The target is a winged helix-turn-helix transcriptional regulator from Alphaproteobacteria.

Target sequence: MAAEFLKTLANPNRLIILGRLMKGELCVSDLEKKLDISQSALSQHLSKMRGQGILSRRRDRQQIFYSISDKRVEKFMDLTSELFSKK

Starting minibinder sequence: DEDSYSDLKRYLRRLIRAVEAAFGGGVSKELKEKAEKDAEEIRKLARRIRKARKEGDEEEEDRAFREAVRAIARFLKHLAELVEEAEEAASQ

The predicted pose of the binder on its target:
Amino acid sequence: MAAEFLKTLANPNRLIILGRLMKGELCVSDLEKKLDISQSALSQHLSKMRGQGILSRRRDRQQIFYSISDKRVEKFMDLTSELFSKK
Amino acid sequence: DEDSYSDLKRYLRRLIRAVEAAFGGGVSKELKEKAEKDAEEIRKLARRIRKARKEGDEEEEDRAFREAVRAIARFLKHLAELVEEAEEAASQ
């Protein structure tokens, strides 16, 4: 793994976002409700992870949905999934 | 089960060893030890989360979860530093 990739994951809020997305895609408003950060901070996290291929974005009318698209990330999160299940 | 927590720690230590193998062992002993300490802390926090869930103690579960997420972030930061340091050593 490249160091930049690991540094992107080394963020508590990004890990929580990824944990939520393990159950399927979510729109930005759903993610906002589950995080104690500003909308602009959430947007920056999502943009960073999309730029590195960790997340994919899909538009449906006025809503934007994100999902995990990196299999290495899915594997890592799956091994920690008991920590994030039920949250 | 308790096996999943041992498997989690084992997986994290395997990542550390993969970094070492990729760069011929030119990694900082101090950073390796920090990453291994983080891996053990994550295992202990995972056990705390399971216990809190079993007991229905939502406040303790939330506390342990937040600590676990921070510990995972620290582990990844230390692993990233190991990769950077090893890449610099290899380029020398």

All structures and binding effects described here come from computed models of the complex, not from measurements.

## E84P

In the starting design, the first template, Glu84 of helix 3 touches target Ala3 and forms a salt bridge with target Lys7. What does E84P do?

Predicted affinity decreases sharply. Pro84 keeps neither contact, and since proline lacks a backbone amide hydrogen, it probably disturbs the helix too.

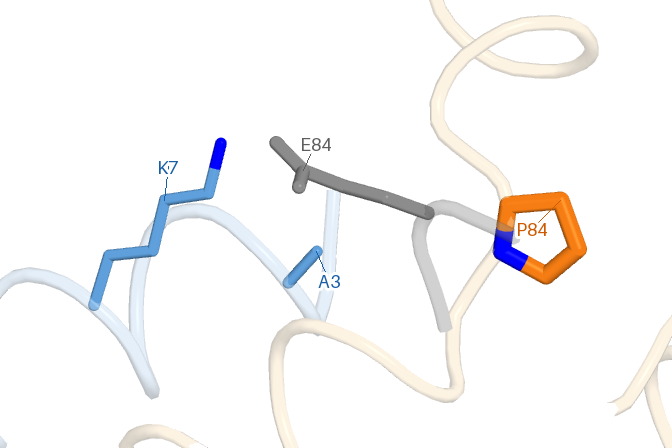
E84P is shown with the old side chain in gray, the new one in orange, and target Ala3 and Lys7 in blue. These views use one predicted model apiece and draw its polar contacts as dashes; the discussion ignores those that don't recur across predictions.

## V69M, A73L and L76R

Along helix 3, binder Val69 meets target Pro12, Leu15, Ile16 and Phe84; binder Ala73 meets target Ala10, Asn11 and Pro12; and binder Leu76 meets target Leu9, Ala10 and Phe76. What follows from V69M, A73L and L76R?

The modelled interaction gets much weaker, and the binder can no longer be placed reliably. A charge among nonpolar groups or crowding by larger side chains could be responsible.

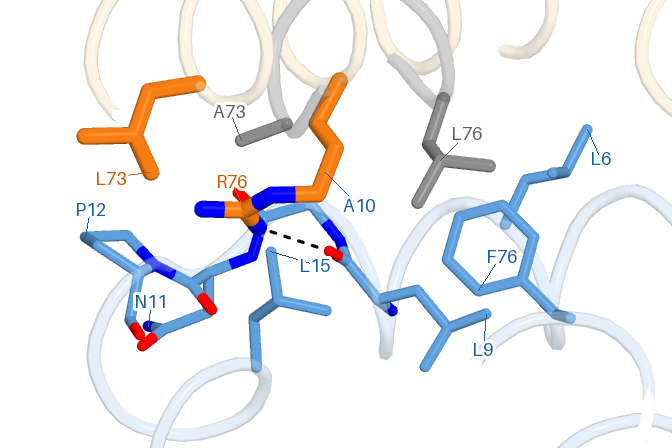
L76R and A73L appear with target Leu9, Ala10, Asn11, Pro12 and Phe76.

## A46V, F65L and A73F

Binder Ala46 in helix 2 grazes target Leu83. In helix 3, Phe65 rests against target Ile16, Leu83 and Phe84, and Ala73 against the target's Ala10 to Pro12 stretch. How do A46V, F65L and A73F fare?

They are predicted to impair binding severely, leaving no dependable arrangement of the complex. A ring may not fit where Ala73 sat, though the other mutations could also contribute.

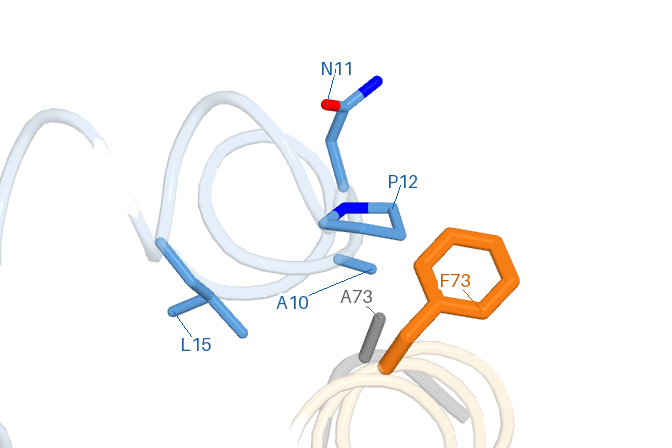
A73F is drawn beside target Ala10, Asn11, Pro12 and Leu15.

## R50L

Arg50 in binder helix 2 forms a salt bridge with target Glu82. What is the effect of R50L?

Predicted affinity hardly moves, and the template is kept. Leu50 makes no lasting contact with the target, so the salt bridge seems to add little, as is common for ion pairs that compete with water.

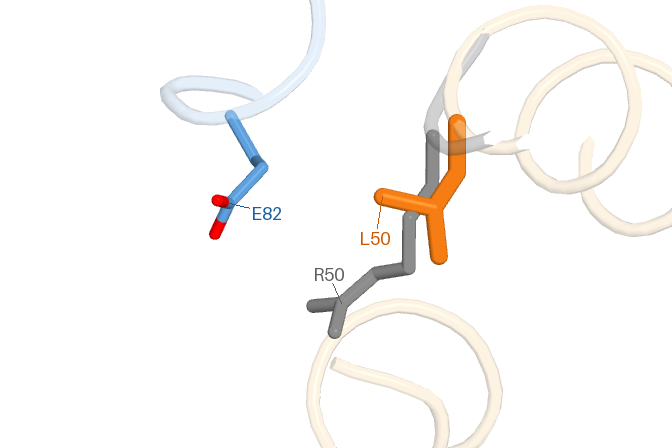
R50L is shown with target Glu82.

## L76Q

Binder Leu76 lies among target Leu9, Ala10 and Phe76. What happens with L76Q alone?

The modelled interaction becomes far weaker, with no trustworthy binding position. Glutamine is close to leucine in size, which points to polarity as the cause: its amide would give up water for nonpolar side chains that offer no hydrogen bonds.

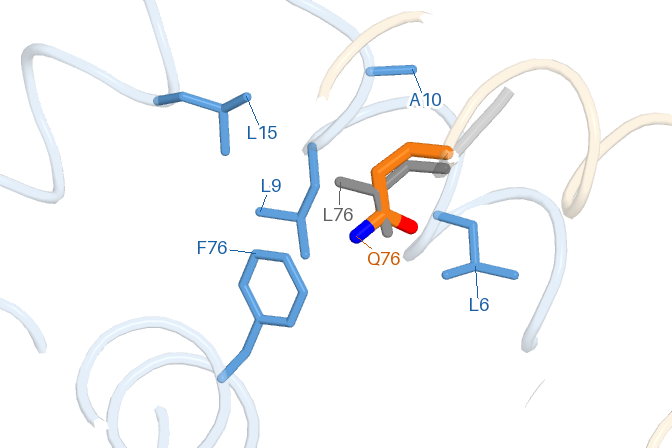
L76Q appears among target Leu6, Leu9, Ala10, Leu15 and Phe76.

## I72V, A73I and K77P

In binder helix 3, Ile72 touches target Leu15 and Phe76, Ala73 faces target Ala10 to Pro12, and Lys77 just reaches target Ala10. What comes of I72V, A73I and K77P?

Predicted affinity decreases steeply, and the binder's placement becomes uncertain. A mid-helix proline and extra bulk at position 73 are both plausible causes, but this mutant cannot separate them from the shortening at 72.

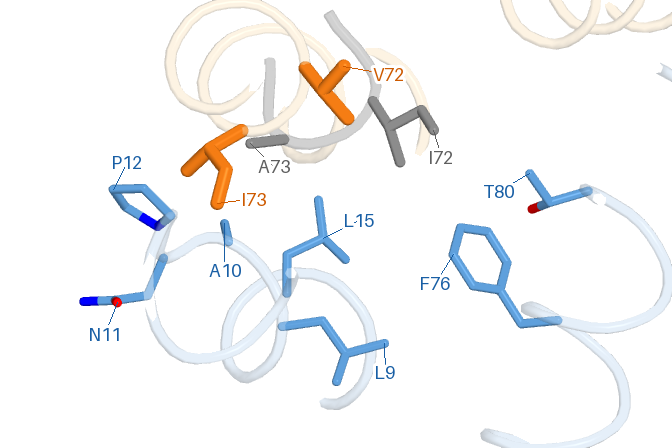
A73I and I72V are drawn with target Ala10, Asn11, Pro12, Leu15 and Phe76.

## Y5I, F65L, A73L and L76M

Tyr5 in binder helix 1 leans on target Glu82, while binder Phe65, Ala73 and Leu76 cover a surface that includes target Phe84, Pro12 and Leu9. How does binding respond to Y5I, F65L, A73L and L76M?

This set is predicted to impair binding greatly, and no convincing complex emerges. All the new side chains are nonpolar, which suggests that shape matters as well as hydrophobicity. Enlarging Ala73 is again a suspect.

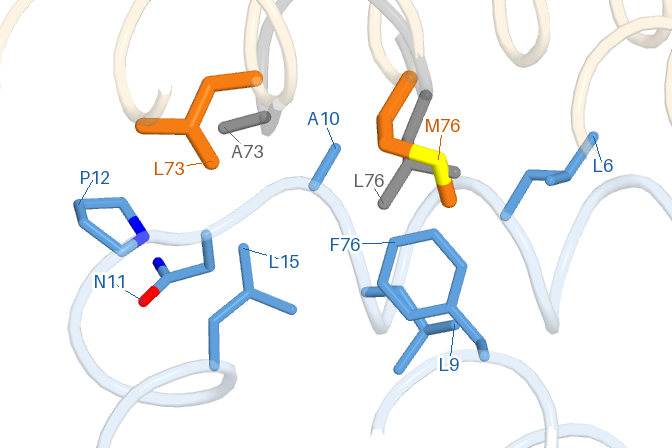
L76M and A73L are shown near target Leu9, Ala10, Asn11, Pro12 and Phe76.

## D1S, R50F and E84H

The binder's N-terminal Asp1 has no stable target partner, Arg50 pairs with target Glu82, and Glu84 meets target Ala3 and Lys7. What do D1S, R50F and E84H do?

The modelled interaction gets stronger, and this mutant becomes the template. Phe50 lies against target Glu82 and Leu83, Ser1 brushes target Glu82, and binder Phe65 gains contact with target Lys87. His84 loses the salt bridge and only skims target Ala3. The ring at 50 plausibly helps by reaching a surface that leucine missed, although it is not tested alone.

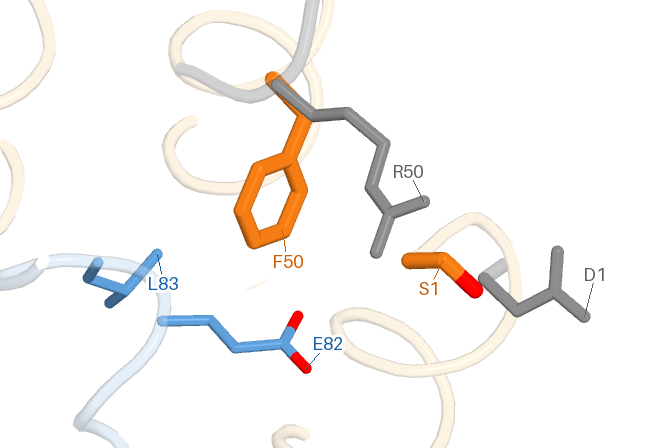
R50F and D1S appear with target Glu82 and Leu83.

## V83I

Val83, toward the end of binder helix 3, touches target Ala3. What does V83I change?

Predicted affinity stays about level, so the template keeps valine. Ile83 touches the same alanine, which binder Ala80 now reaches too. An extra carbon apparently has little to gain at this edge of the interface.

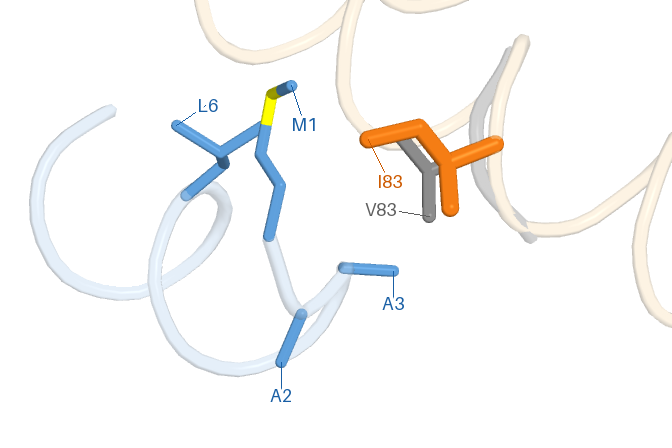
V83I is drawn with target Met1, Ala2, Ala3 and Leu6.

## V69L

Binder Val69 sits against target Pro12, Leu15, Ile16 and Phe84. How does V69L fare?

It is predicted to impair binding and is dropped. Leu69 keeps target Ile16 and Phe84 but loses Pro12 and Leu15. Binder Tyr11 also leaves target Phe76, while binder Ala80 and Val83 pick up target Ala3 and Ala2, respectively. Leucine branches farther from the backbone than valine, so it may fit this spot less well and shift the binder.

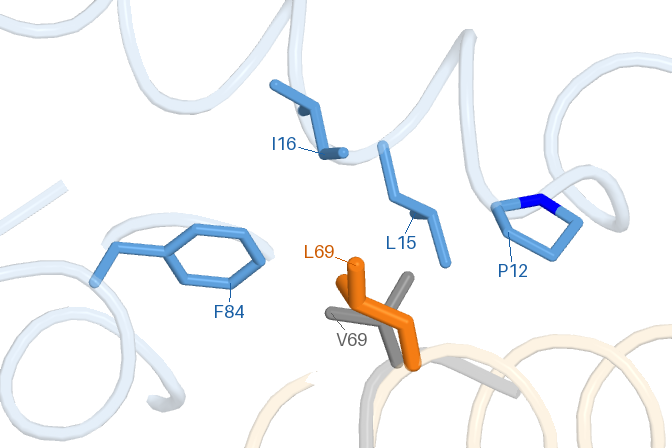
V69L is shown among target Pro12, Leu15, Ile16 and Phe84.

## L76F

In the template, binder Leu76 contacts target Leu9, Ala10, Leu15 and Phe76. What is the effect of L76F?

Predicted affinity increases, and the mutation joins the template. The new ring touches target Leu6, Leu9, Ala10 and Phe76, giving up target Leu15. Helix 1 adjusts too: binder Leu8, Tyr11 and Leu12 gain target Thr80, Lys75 and Phe76, respectively, while binder Leu15 loses target Phe76. The broader nonpolar side chain probably fills this hydrophobic patch more completely.

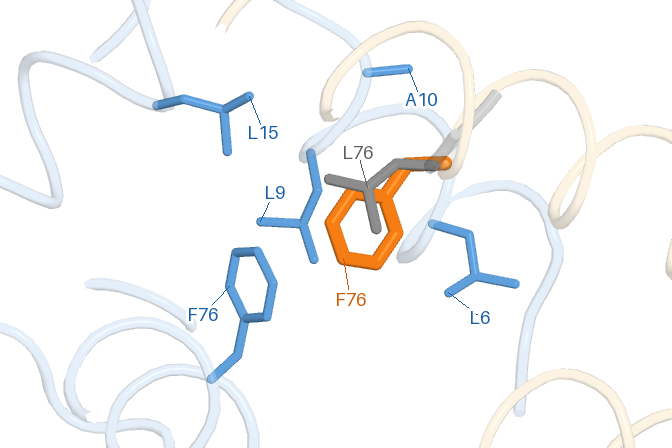
The binder's L76F appears with target Leu6, Leu9, Ala10, Leu15 and Phe76.

## R53Q

Arg53 in binder helix 2 hydrogen-bonds to target Ser85 and the backbone of target Glu82 and Leu83. It also lies against target Lys86, another positive residue. What happens with R53Q?

The modelled interaction is essentially unchanged, and the template stands. Gln53 makes only glancing contact with target Ser85 and Lys86. Relief from charge repulsion may offset the lost hydrogen bonds.

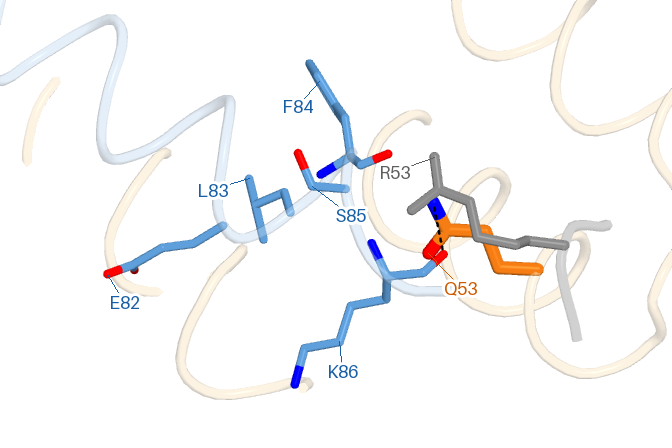
R53Q is drawn beside target Glu82 through Lys86.

## A46L, F65L, F76Y and A80L

Binder Ala46 now touches target Leu83, and Phe65 meets target Leu83, Phe84 and Lys87. Binder Phe76 occupies the patch around target Leu9, while Ala80 faces target Leu6 and Lys7. What follows from A46L, F65L, F76Y and A80L?

Predicted affinity decreases greatly, and the complex is too uncertain for contacts to be read. Leucines may crowd the alanine sites, or the tyrosine hydroxyl may be buried without a partner.

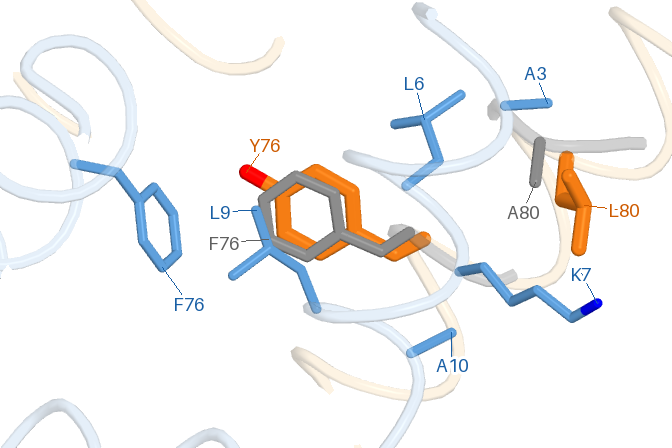
F76Y and A80L are shown with target Ala3, Leu6, Lys7, Leu9, Ala10 and Phe76.

## A73F, F76Y, L79F and H84Y

Binder Ala73 lies against target Ala10 to Pro12, binder Phe76 and Leu79 both touch target Leu6, and His84 grazes target Ala3. How do A73F, F76Y, L79F and H84Y affect the complex?

The modelled interaction gets far weaker, and the binder finds no reliable position. A73F and F76Y each recur from earlier unfavorable mutants, so bulk at 73 and polarity at 76 remain candidate causes, with neither isolated.

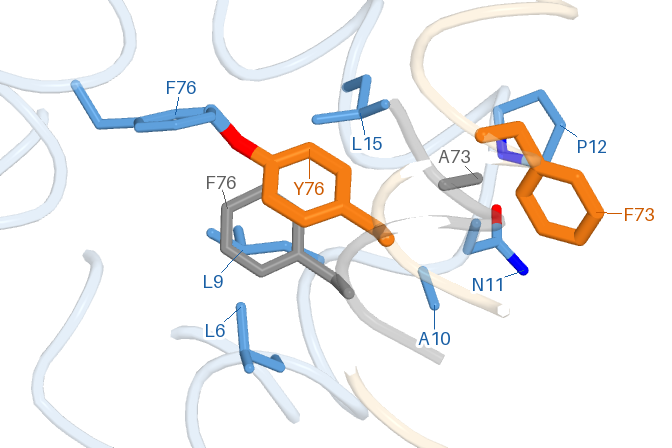
A73F and F76Y appear near target Leu6, Leu9, Ala10, Pro12 and Phe76.

## Y5A, R70N, R74Q and H84E

The template's Tyr5 in helix 1 and Arg74 in helix 3 have no regular target contact, while Arg70 and His84 lightly touch target Pro12 and Ala3, respectively. What do Y5A, R70N, R74Q and H84E do?

They are predicted to improve binding, and all four enter the template. The restored Glu84 again rests on target Ala3 and forms a salt bridge with target Lys7. Asn70 still only brushes target Pro12, and Ala5 and Gln74 stay clear of the target. The salt bridge is the most visible explanation, though removing two positive charges could also matter.

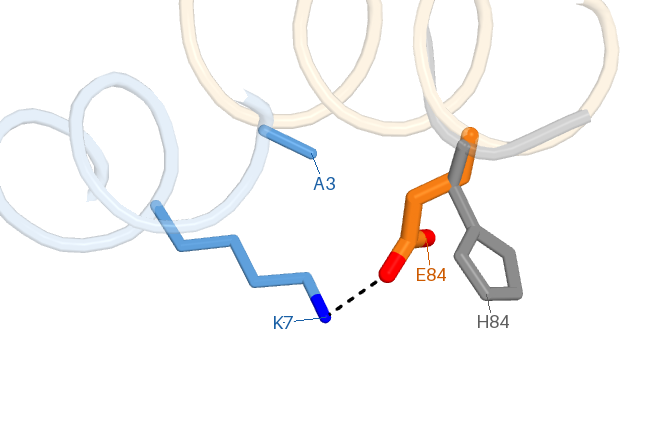
H84E is drawn with target Ala3 and Lys7.

## E33R, E36L, F50L and V69I

Glu33 and Glu36 in binder helix 2 lie outside the interface. Binder Phe50 covers target Glu82 and Leu83, and Val69 meets target Pro12, Leu15 and Ile16. What comes of E33R, E36L, F50L and V69I?

Predicted affinity is much the same, and none is kept. Arg33 and Leu36 remain uninvolved, while Leu50 this time makes the same contacts as phenylalanine. Ile69 holds target Pro12 and Leu15 and trades target Ile16 for Phe84. Isoleucine branches near the backbone as valine does, which may explain why it seems better tolerated there than leucine.

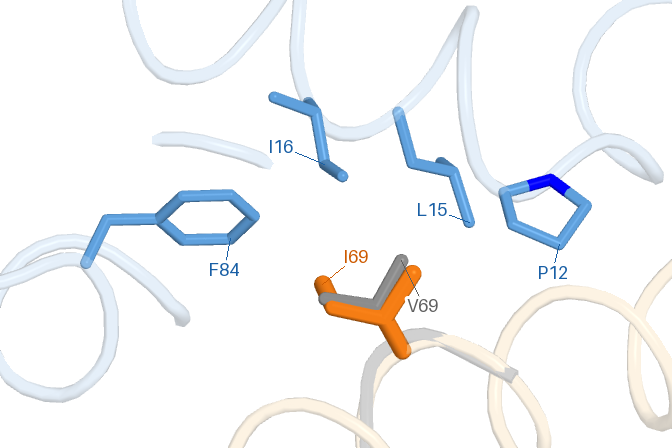
V69I is shown with target Pro12, Leu15, Ile16 and Phe84.

## L15Q, A22R and I72L

In binder helix 1, Leu15 just reaches target Met1 and Ala22 has no consistent partner. Binder Ile72 contacts target Leu15 and Phe76. How do L15Q, A22R and I72L fare?

The modelled interaction holds about steady, so the template is retained. Gln15 settles against target Met1, and Arg22 hydrogen-bonds to that residue's backbone. However, Leu72 keeps only target Phe76, which binder Leu12 no longer touches. Gains at the edge may balance losses in the middle.

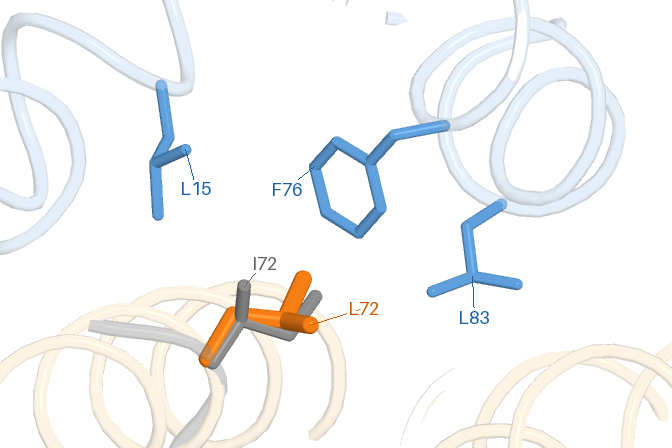
I72L appears with target Leu15, Phe76 and Leu83.

## What does this target want from a binder?

The best design carries D1S, Y5A, R50F, R70N, R74Q and L76F, with position 84 back at glutamate. Its modelled interaction is far stronger than that of the starting design, and its interface is predicted with confidence.

Final sequence: SEDSASDLKRYLRRLIRAVEAAFGGGVSKELKEKAEKDAEEIRKLARRIFKARKEGDEEEEDRAFREAVNAIAQFFKHLAELVEEAEEAASQ

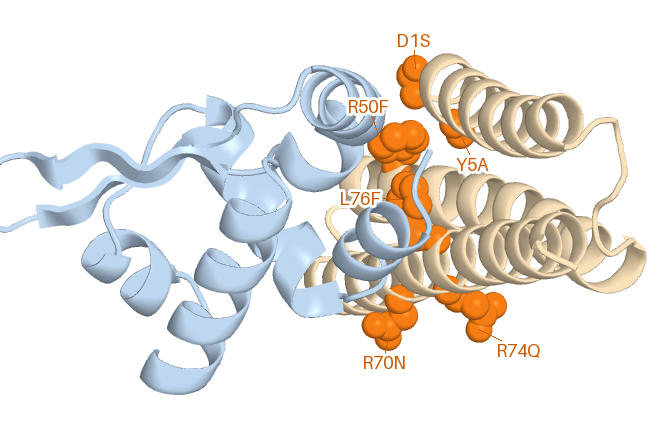
The final complex shows the target in pale blue and the binder in pale orange, with side chains that differ from the start as orange spheres.

The predictions favor a closely fitted nonpolar face on binder helix 3. Position 76 does best with phenylalanine, set against target Leu6, Leu9, Ala10 and Phe76. Position 69 suits valine, and apparently isoleucine, beside target Pro12 and Leu15. Binder Phe65, Ile72, Leu79 and Val83 extend this face. Ala73 and Ala80 seem best left small, although they were enlarged only alongside other mutations.

On either side, binder Leu8, Tyr11 and Leu12 gather around target Phe76, while binder Ala46, Ile49 and a nonpolar residue at 50 cover target Leu83. Among the polar contacts, the models appear to favor glutamate at 84 opposite target Lys7, whereas the arginine at either 50 or 53 can be replaced at little predicted cost.

The predictions argue against polar side chains at 76, leucine at 69, proline within helix 3 and, more tentatively, bulky residues at 73 and 80.